# Tuning a minibinder against ribosomal-protein-alanine N-acetyltransferase

The target was ribosomal-protein-alanine N-acetyltransferase from the Terrabacteria group.

Target sequence: MAITIEAVFGNLPVLETERTILRKLQFQDAEDMFLYGSDPEVSRYTTWPPHQSLEGTRRFIETVLNAYEEQKIASWAIEDKHSRKMIGTAGFVNWNTAHSRAELGYALSREFWKRGYMTEIVKRIVDFGFNEMKLVRIEARCHPDNIGSARVMEKSGMQFEGILRKHMYVKGEYQDVKMYSIIHEALDG

Starting binder: MTEEEREEMLEWEMNLGFRVMMRQYRALKEAPEGDEYARERFEFFREIFLEAKRKFEEFMASR

Predicted complex (target, then binder):
């Protein structure tokens, strides 16, 4: 029986890690999102520019909320359990159901960098992808100079597969990307 | 968009702008003296708030 996007993402499940809650994004998250999303260091290696306006942040939230309503693949908001702040987003940016593979993406407030948060979150989402989405392969890409993201992927158990030359057109130029993947352990080999 | 929906949107943006500005103001007050990053972040959000406030007030005056 085939797994469908609607079967898994028809009502976005709440996930937990030791220190975070992964939940639906809400309009109430706008304050925290604008603070971290307007930080140029947070967006330095992302495909999106820093949030420059309150309208831009509102429209981003509307886009995600519409994806939930339409039962499409969509990102989780990351809530820190201690501070109750919304500290980032994470999720699958695409899912090829015919080939049982998906790509993950994430962004985290600079305040929470280098404290093991993103590794903790990525491991949880990888577990969800294998156990609930029945994925065989989960991918992630990063800018070659994004050492922090590469380290997160490596610490999460992902393997480096190579550099994809001029793979993405981002912020006005064609960029190389580093490709990482993790294979379901029962199918690895 | 109705005038009522636009009023609510503009007010929402102004209030959000105020809250983010005030969080950065408090962060600036607690930062070491001369912290250029904290100062630049506050000034950015201050301009965001002032623009949102101007838009809201102009809309209300035009009704």
């Amino acid at each position: 029986m085939a797994i469908t996007i609607e079967a898994v993402f028809g009502n976005l499940p709440v996930l937990e890690t030791e220190r975070t809650i992964l939940r639906k994004l809400q309009f109430q998250d706008a304050e925290d999102m604008f603070l971290y999303g307007s930080d140029p260091e947070v967006s330095r290696y992302t495909t999106w520019p820093p949030h420059q306006s309150l309208e831009g942040t509102r429209r981003f939230i509307e886009t995600v909320l519409n994806a939930y309503e339409e039962q499409k693949i969509a990102s989780w908001a990351i809530e820190d359990k201690h501070s109750r702040k919304m500290i980032g987003t994470a999720g699958f940016v695409n899912w090829n159901t015919a080939h049982s593979r998906a790509e993950l993406g994430y962004a985290l407030s600079r305040e929470f960098w280098k404290r093991g948060y993103m590794t903790e979150i990525v491991k949880r989402i990888v577990d969800f992808g294998f156990n609930e989405m029945k994925l065989v392969r989960i991918e992630a890409r990063c800018h070659p100079d994004n050492i922090g993201s590469a380290r997160v992927m490596e610490k999460s158990g992902m393997q480096f597969e190579g550099i994809l030359r001029k793979h993405m057109y981002v912020k006005g130029e064609y960029q190389d990307v580093k490709m990482y993947s993790i294979i379901h352990e029962a199918l690895d080999g | 968009m109705t005038e009522e929906e636009r009023e609510e949107m503009l007010e929402w943006e102004m209030n959000l702008g105020f809250r983010v500005m005030m969080r950065q103001y408090r962060a600036l007050k607690e930062a070491p003296e001369g912290d250029e990053y904290a100062r630049e972040r506050f000034e950015f959000f201050r301009e965001i708030f002032l623009e949102a406030k101007r838009k809201f007030e102009e809309f209300m005056a035009s009704r």

All structures and binding changes here were computed, not measured, and reflect how a structure prediction model judged each variant's interface.

## Round 1: Met9 to Gln

Changing Met9 to Gln in the binder's first helix had a negative predicted effect. Methionine had rested against the target's Arg58, and the variant could not be placed reliably. A polar amide may be a poorer partner for arginine's hydrocarbon stem. The starting design remained the reference, the best design so far.

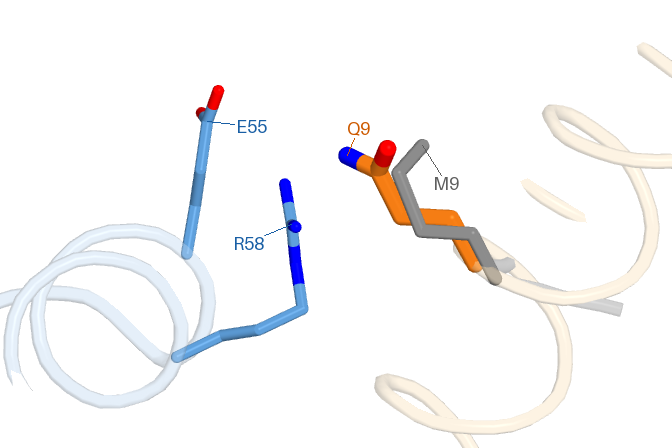
Met9 to Gln near target Glu55 and Arg58, with the old side chain gray, the new one orange and target residues blue. Throughout, dashed lines are the polar contacts of just the one model drawn; a bond that most other predictions lack is treated as absent in the text.

## Round 2: Leu16 to Met and Arg41 to Val

Together, Leu16 to Met and Arg41 to Val produced a large predicted loss. Leu16 had contacted target Ala30, Glu31 and Leu54, while Arg41, on the second helix, had hydrogen-bonded to target Leu35 and Ser38. The variant's position was uncertain, and neither substitution could be blamed alone.

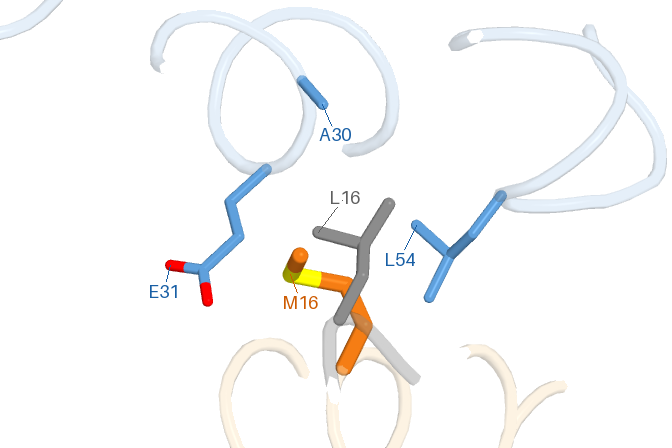
Leu16 to Met beside target Ala30, Glu31 and Leu54.

## Round 3: Arg19 to Tyr and Arg41 to Leu

With Arg19 to Tyr and Arg41 to Leu, the design was predicted to bind far worse. No dependable arrangement emerged, but chemistry suggested two costs. Tyrosine lacks the charge for Arg19's salt bridge to target Glu31, and leucine's side chain cannot donate the hydrogen bonds that Arg41 had made.

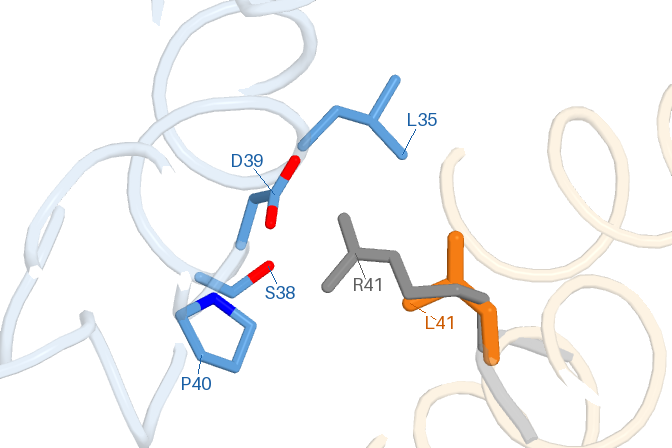
Arg41 to Leu, overlaid on the reference pose, with target Leu35, Ser38, Asp39 and Pro40.

## Round 4: Arg19 to Ala and Gln24 to Met

The variant carrying Arg19 to Ala and Gln24 to Met was expected to be a weaker binder. On the first helix, Arg19 had paired with target Glu31 and Gln24 had leaned on target Leu35. The lost charge was a plausible cause, though the new contacts were unresolved and methionine may have contributed.

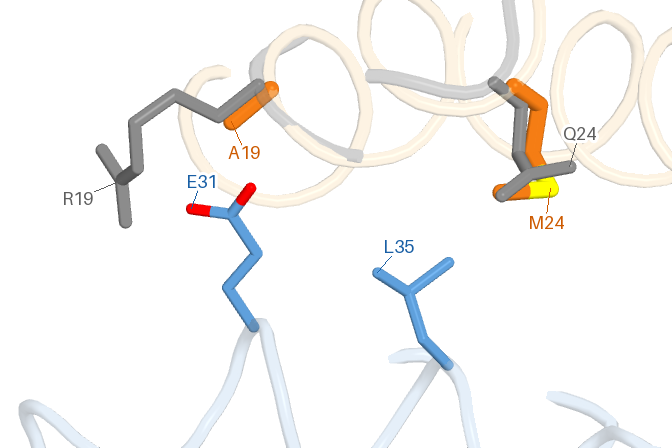
Arg19 to Ala and Gln24 to Met, with target Glu31 and Leu35.

## Round 5: Met14 to Arg

Met14 to Arg brought a predicted gain, and the variant became the reference. Neither side chain made lasting contact with the target from this first-helix position, so the contacts did not explain the improvement.

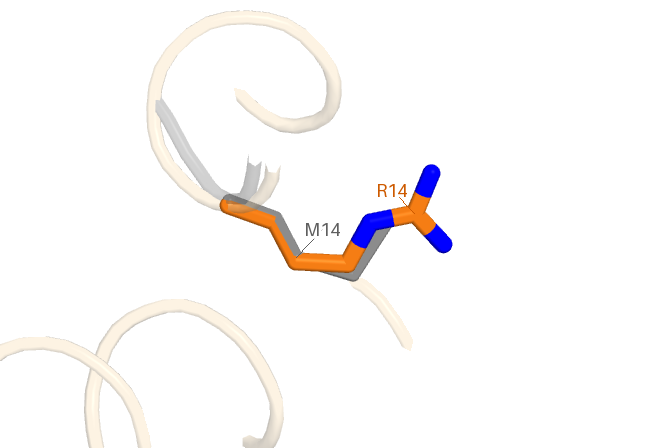
Met14 to Arg, with no target residue near enough to draw.

## Round 6: Glu7 to Arg

Glu7 to Arg was predicted to be harmless but no real help, and it was not kept. This position, early in the first helix, had no consistent target partner before or after, which fit its indifference to a reversal of charge.

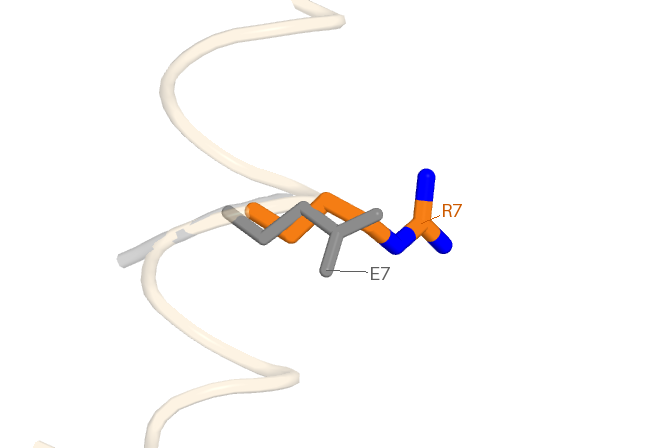
Glu7 to Arg, with no target residue within drawing range.

## Round 7: Phe45 to His and Arg46 to Lys

Predicted binding was about the same after Phe45 to His and Arg46 to Lys, so the reference stood. On the second helix, Phe45 had lain against target Phe34 and Leu35. Histidine kept the Phe34 contact and exchanged the other for a hydrogen bond to target Ser38, perhaps an even trade. Neither residue at position 46 engaged the target steadily.

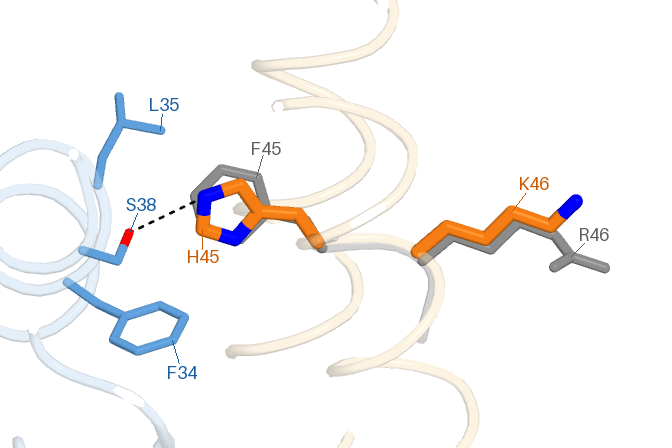
Phe45 to His and Arg46 to Lys, with target Phe34, Leu35 and Ser38.

## Round 8: Arg19 to Met

On its own, Arg19 to Met was predicted to be harmful. Methionine still lay against target Glu31, but the salt bridge was gone. Because the packing survived, the positive charge appeared to be what mattered, in line with the losses in rounds 3 and 4.

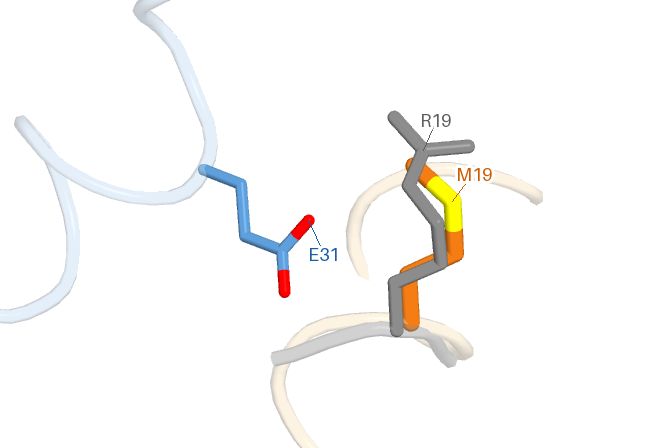
Arg19 to Met beside target Glu31.

## Round 9: Val20 to Ile

The predicted effect of Val20 to Ile was negative. Both residues reached from the first helix to target Glu31, Phe34 and Leu35. Elsewhere, however, the binder's Arg23 stopped packing against Glu31, and its Arg41 lost a hydrogen bond to the backbone of target Ser38. One extra carbon may have been enough to nudge closely fitted helices apart.

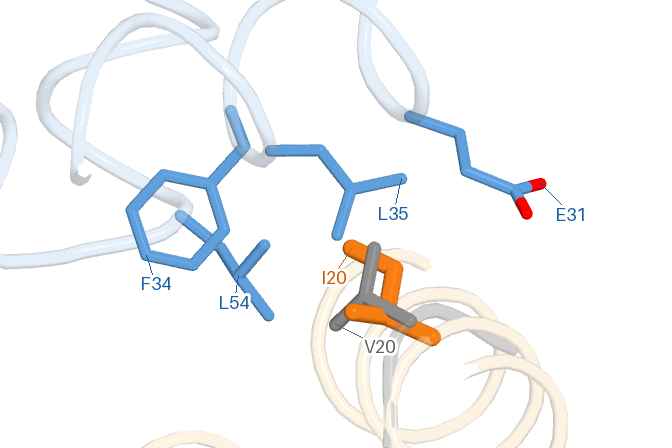
Val20 to Ile among target Glu31, Phe34, Leu35 and Leu54.

## Round 10: Met9 to Ile and Phe45 to Ala

Combining Met9 to Ile with Phe45 to Ala gave a design predicted to bind better, and both substitutions were carried forward. Isoleucine preserved the contact with target Arg58, consistent with a preference for nonpolar residues there. Alanine gave up the ring's contacts with target Phe34 and Leu35, suggesting they were dispensable. The contacts did not reveal which change supplied the gain.

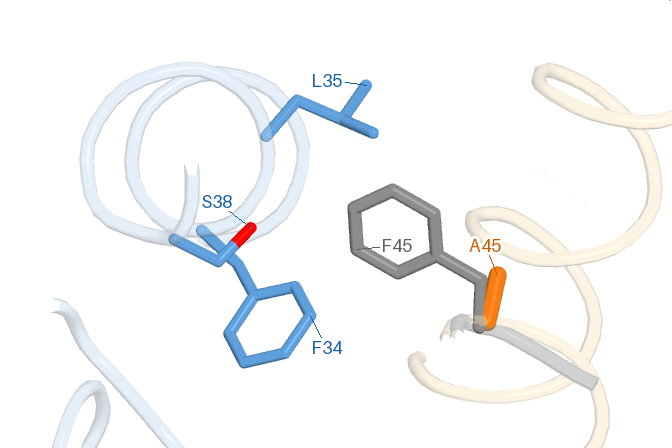
Phe45 to Ala, with target Phe34, Leu35 and Ser38.

## Round 11: Arg41 to Met

A predicted loss followed from Arg41 to Met. Arginine had hydrogen-bonded to the backbone of target Leu35 and Ser38 and to the Ser38 side chain, while touching Asp39. Methionine held none of these contacts. Backbone carbonyls near the end of a helix often lack partners, which probably explains why a long, positively charged donor suited this spot.

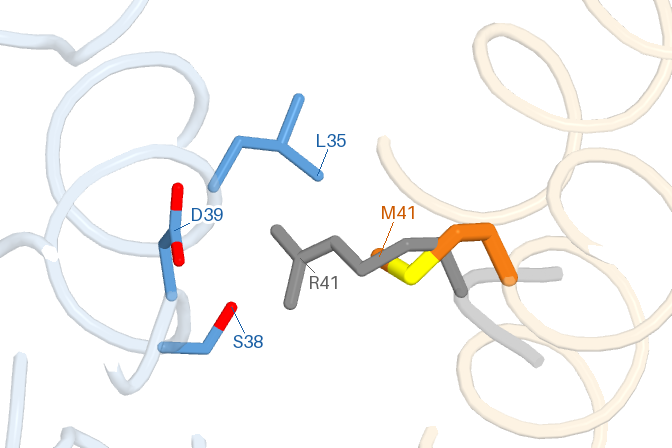
Arg41 to Met near target Leu35, Ser38 and Asp39.

## Round 12: Ala52 to Phe

Ala52 to Phe was expected to make a much weaker binder. The alanine, on the second helix, had only grazed target Leu54, and the variant had no trustworthy placement. A light contact need not mean spare room, and the ring was probably too bulky to fit.

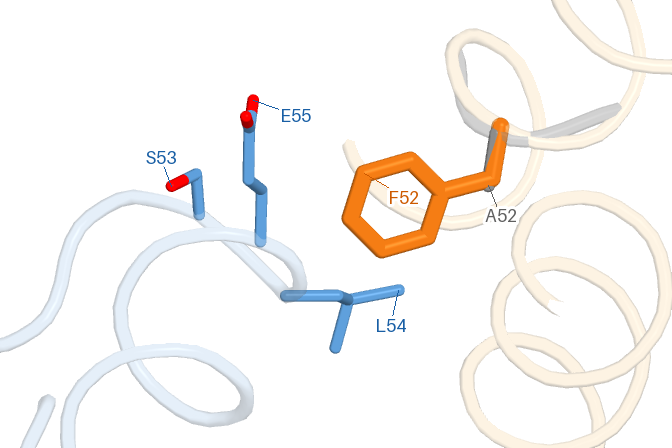
Ala52 to Phe, overlaid on the reference pose, with target Ser53, Leu54 and Glu55.

## Round 13: Glu11 to Lys and Ile48 to Val

Glu11 to Lys and Ile48 to Val had a positive predicted effect and entered the reference. Valine retained isoleucine's contacts with target Phe34 and Leu54, while the binder's Phe44 shifted from target Ser38 to Gln52. Position 11 had no stable target contact in either form. The smaller valine may have let the second helix settle differently, but its effect was not separated from the charge reversal.

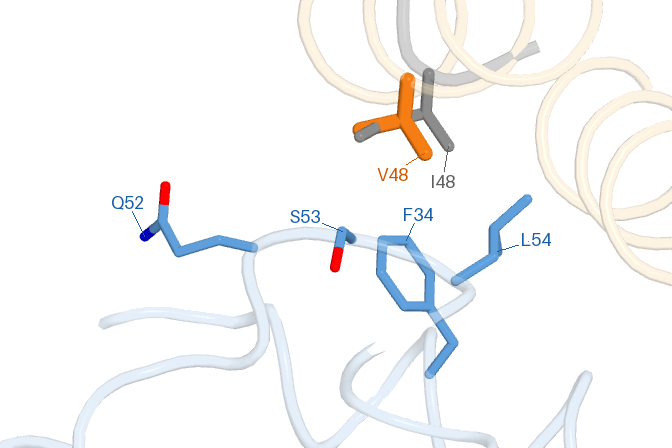
Ile48 to Val, with target Phe34, Gln52, Ser53 and Leu54.

## Round 14: Glu13 to Gln and Gln24 to Val

The design with Glu13 to Gln and Gln24 to Val was predicted to bind worse. Gln13 still touched target Leu54 and Glu55, but a hydrogen bond to Glu55 replaced the salt bridge to target Arg58. Val24 scarcely reached target Leu35, where glutamine had packed.

Other contacts moved too. Binder Trp12, Phe44 and Lys55 lost their respective links to target Phe27, Phe34 and Glu55, while binder Arg19 and Tyr37 gained packing against target Glu31 and Glu41. Either substitution could have driven this rearrangement.

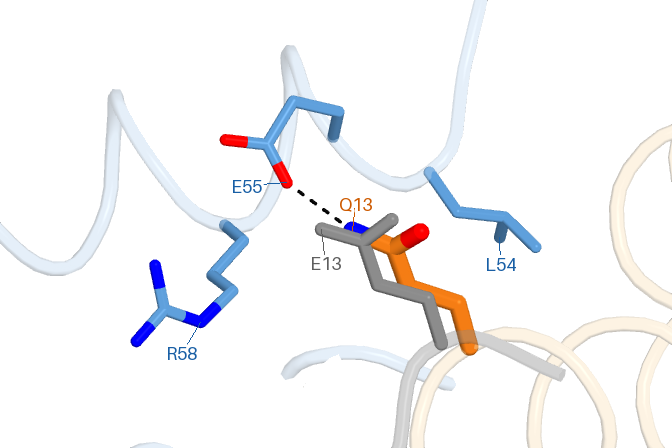
Glu13 to Gln beside target Leu54, Glu55 and Arg58.

## Round 15: Arg41 to Ala and Lys55 to Leu

Pairing Arg41 to Ala with Lys55 to Leu led to a large predicted loss. The new side chains could supply neither Arg41's hydrogen bonds nor Lys55's salt bridge to target Glu55, and the modelled complex became unreliable. Removing two polar anchors from the second helix was the likely cause, although Lys55 was never changed alone.

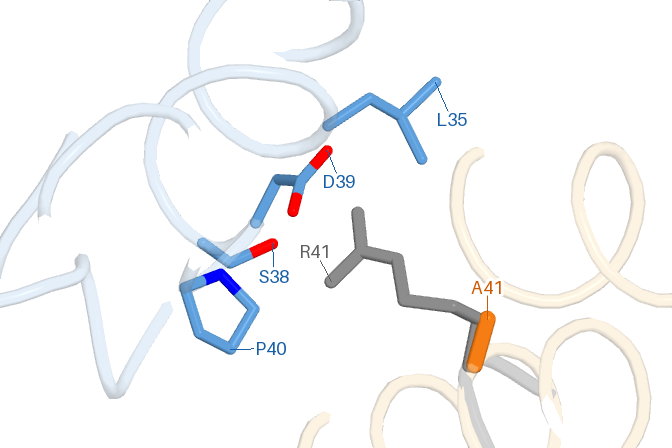
Arg41 to Ala, overlaid on the reference pose, with target Leu35, Ser38, Asp39 and Pro40.

## Round 16: Val20 to Met

Val20 to Met was predicted to be very harmful. Valine had nestled among target Glu31, Phe34 and Leu35, whereas the methionine variant found no convincing fit. Together with the isoleucine result, this suggested a space too tight for larger side chains, even hydrophobic ones.

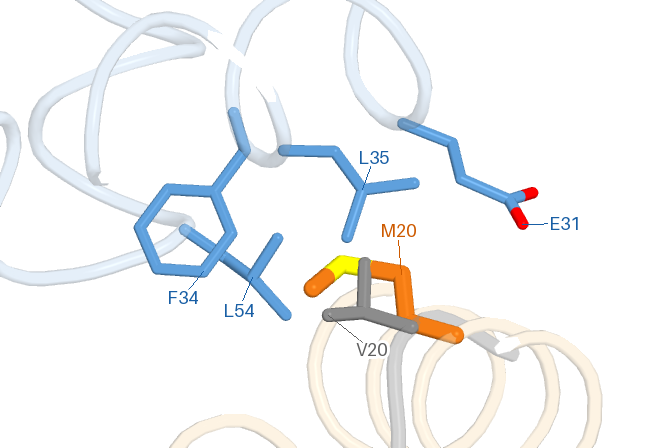
Val20 to Met among target Glu31, Phe34, Leu35 and Leu54.

## Round 17: Leu16 to His and Phe44 to Ser

The predicted effect of Leu16 to His with Phe44 to Ser was strongly negative. Leu16 had covered target Ala30, Glu31 and Leu54, and Phe44 had met target Phe34 and Gln52. Polar replacements probably weakened the hydrophobic packing of both helices, but the variant's geometry was uncertain and the two effects could not be separated.

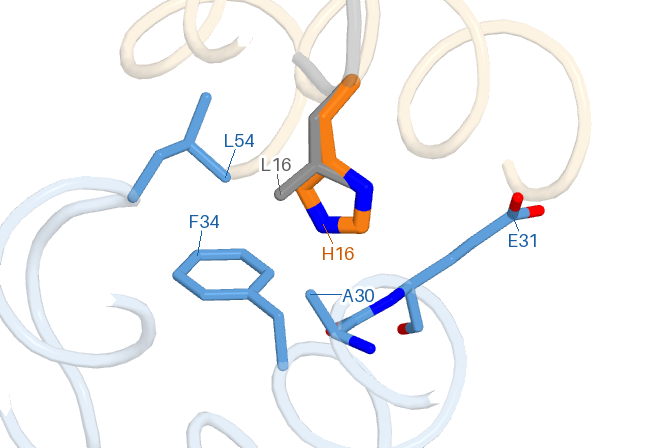
Leu16 to His, overlaid on the reference pose, with target Ala30, Glu31, Phe34 and Leu54.

## What this target wants from a binder

The best design came from round 13 and was predicted to bind far better than the start, with a confidently modelled interface. It carried Met9 to Ile, Glu11 to Lys, Met14 to Arg, Phe45 to Ala and Ile48 to Val.

Final binder: MTEEEREEILKWERNLGFRVMMRQYRALKEAPEGDEYARERFEFAREVFLEAKRKFEEFMASR

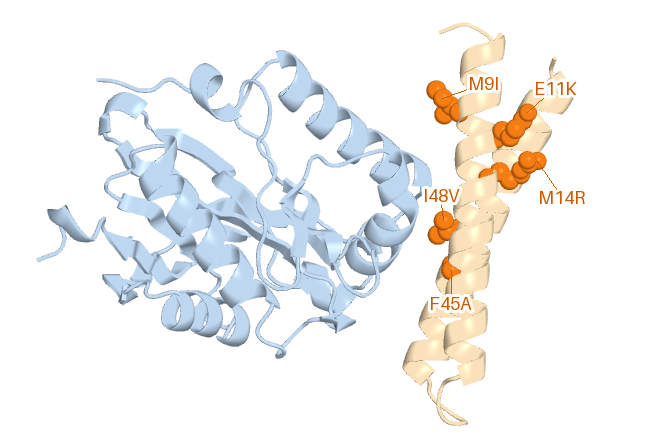
The final complex, with the target pale blue, the binder pale orange and side chains that differ from the start as orange spheres.

The predictions favored a closely fitted hydrophobic center, with binder Leu16, Val20, Phe44 and Val48 covering the target patch around Phe34, Leu35 and Leu54. Beside it, the binder's nonpolar Ile9 and aromatic Trp12 lay against target Arg58.

Around that center, they favored matched charges and hydrogen bonds. Single substitutions supported a positive residue at binder position 19, facing target Glu31, and arginine at 41, bonding to target Leu35 and Ser38. Evidence for the salt bridges from binder Glu13 and Lys55 came only from paired changes. Binder Arg23, bridging target Glu31 and Asp32, and binder Tyr37, bonding to target Asp39 and Arg110, were never varied. Arginine was also favored at binder position 14, despite lacking a steady target contact.

The predictions argued against extra bulk at binder positions 20 and 52, uncharged replacements for Arg19 or Arg41 and, more tentatively, polar residues in the hydrophobic center.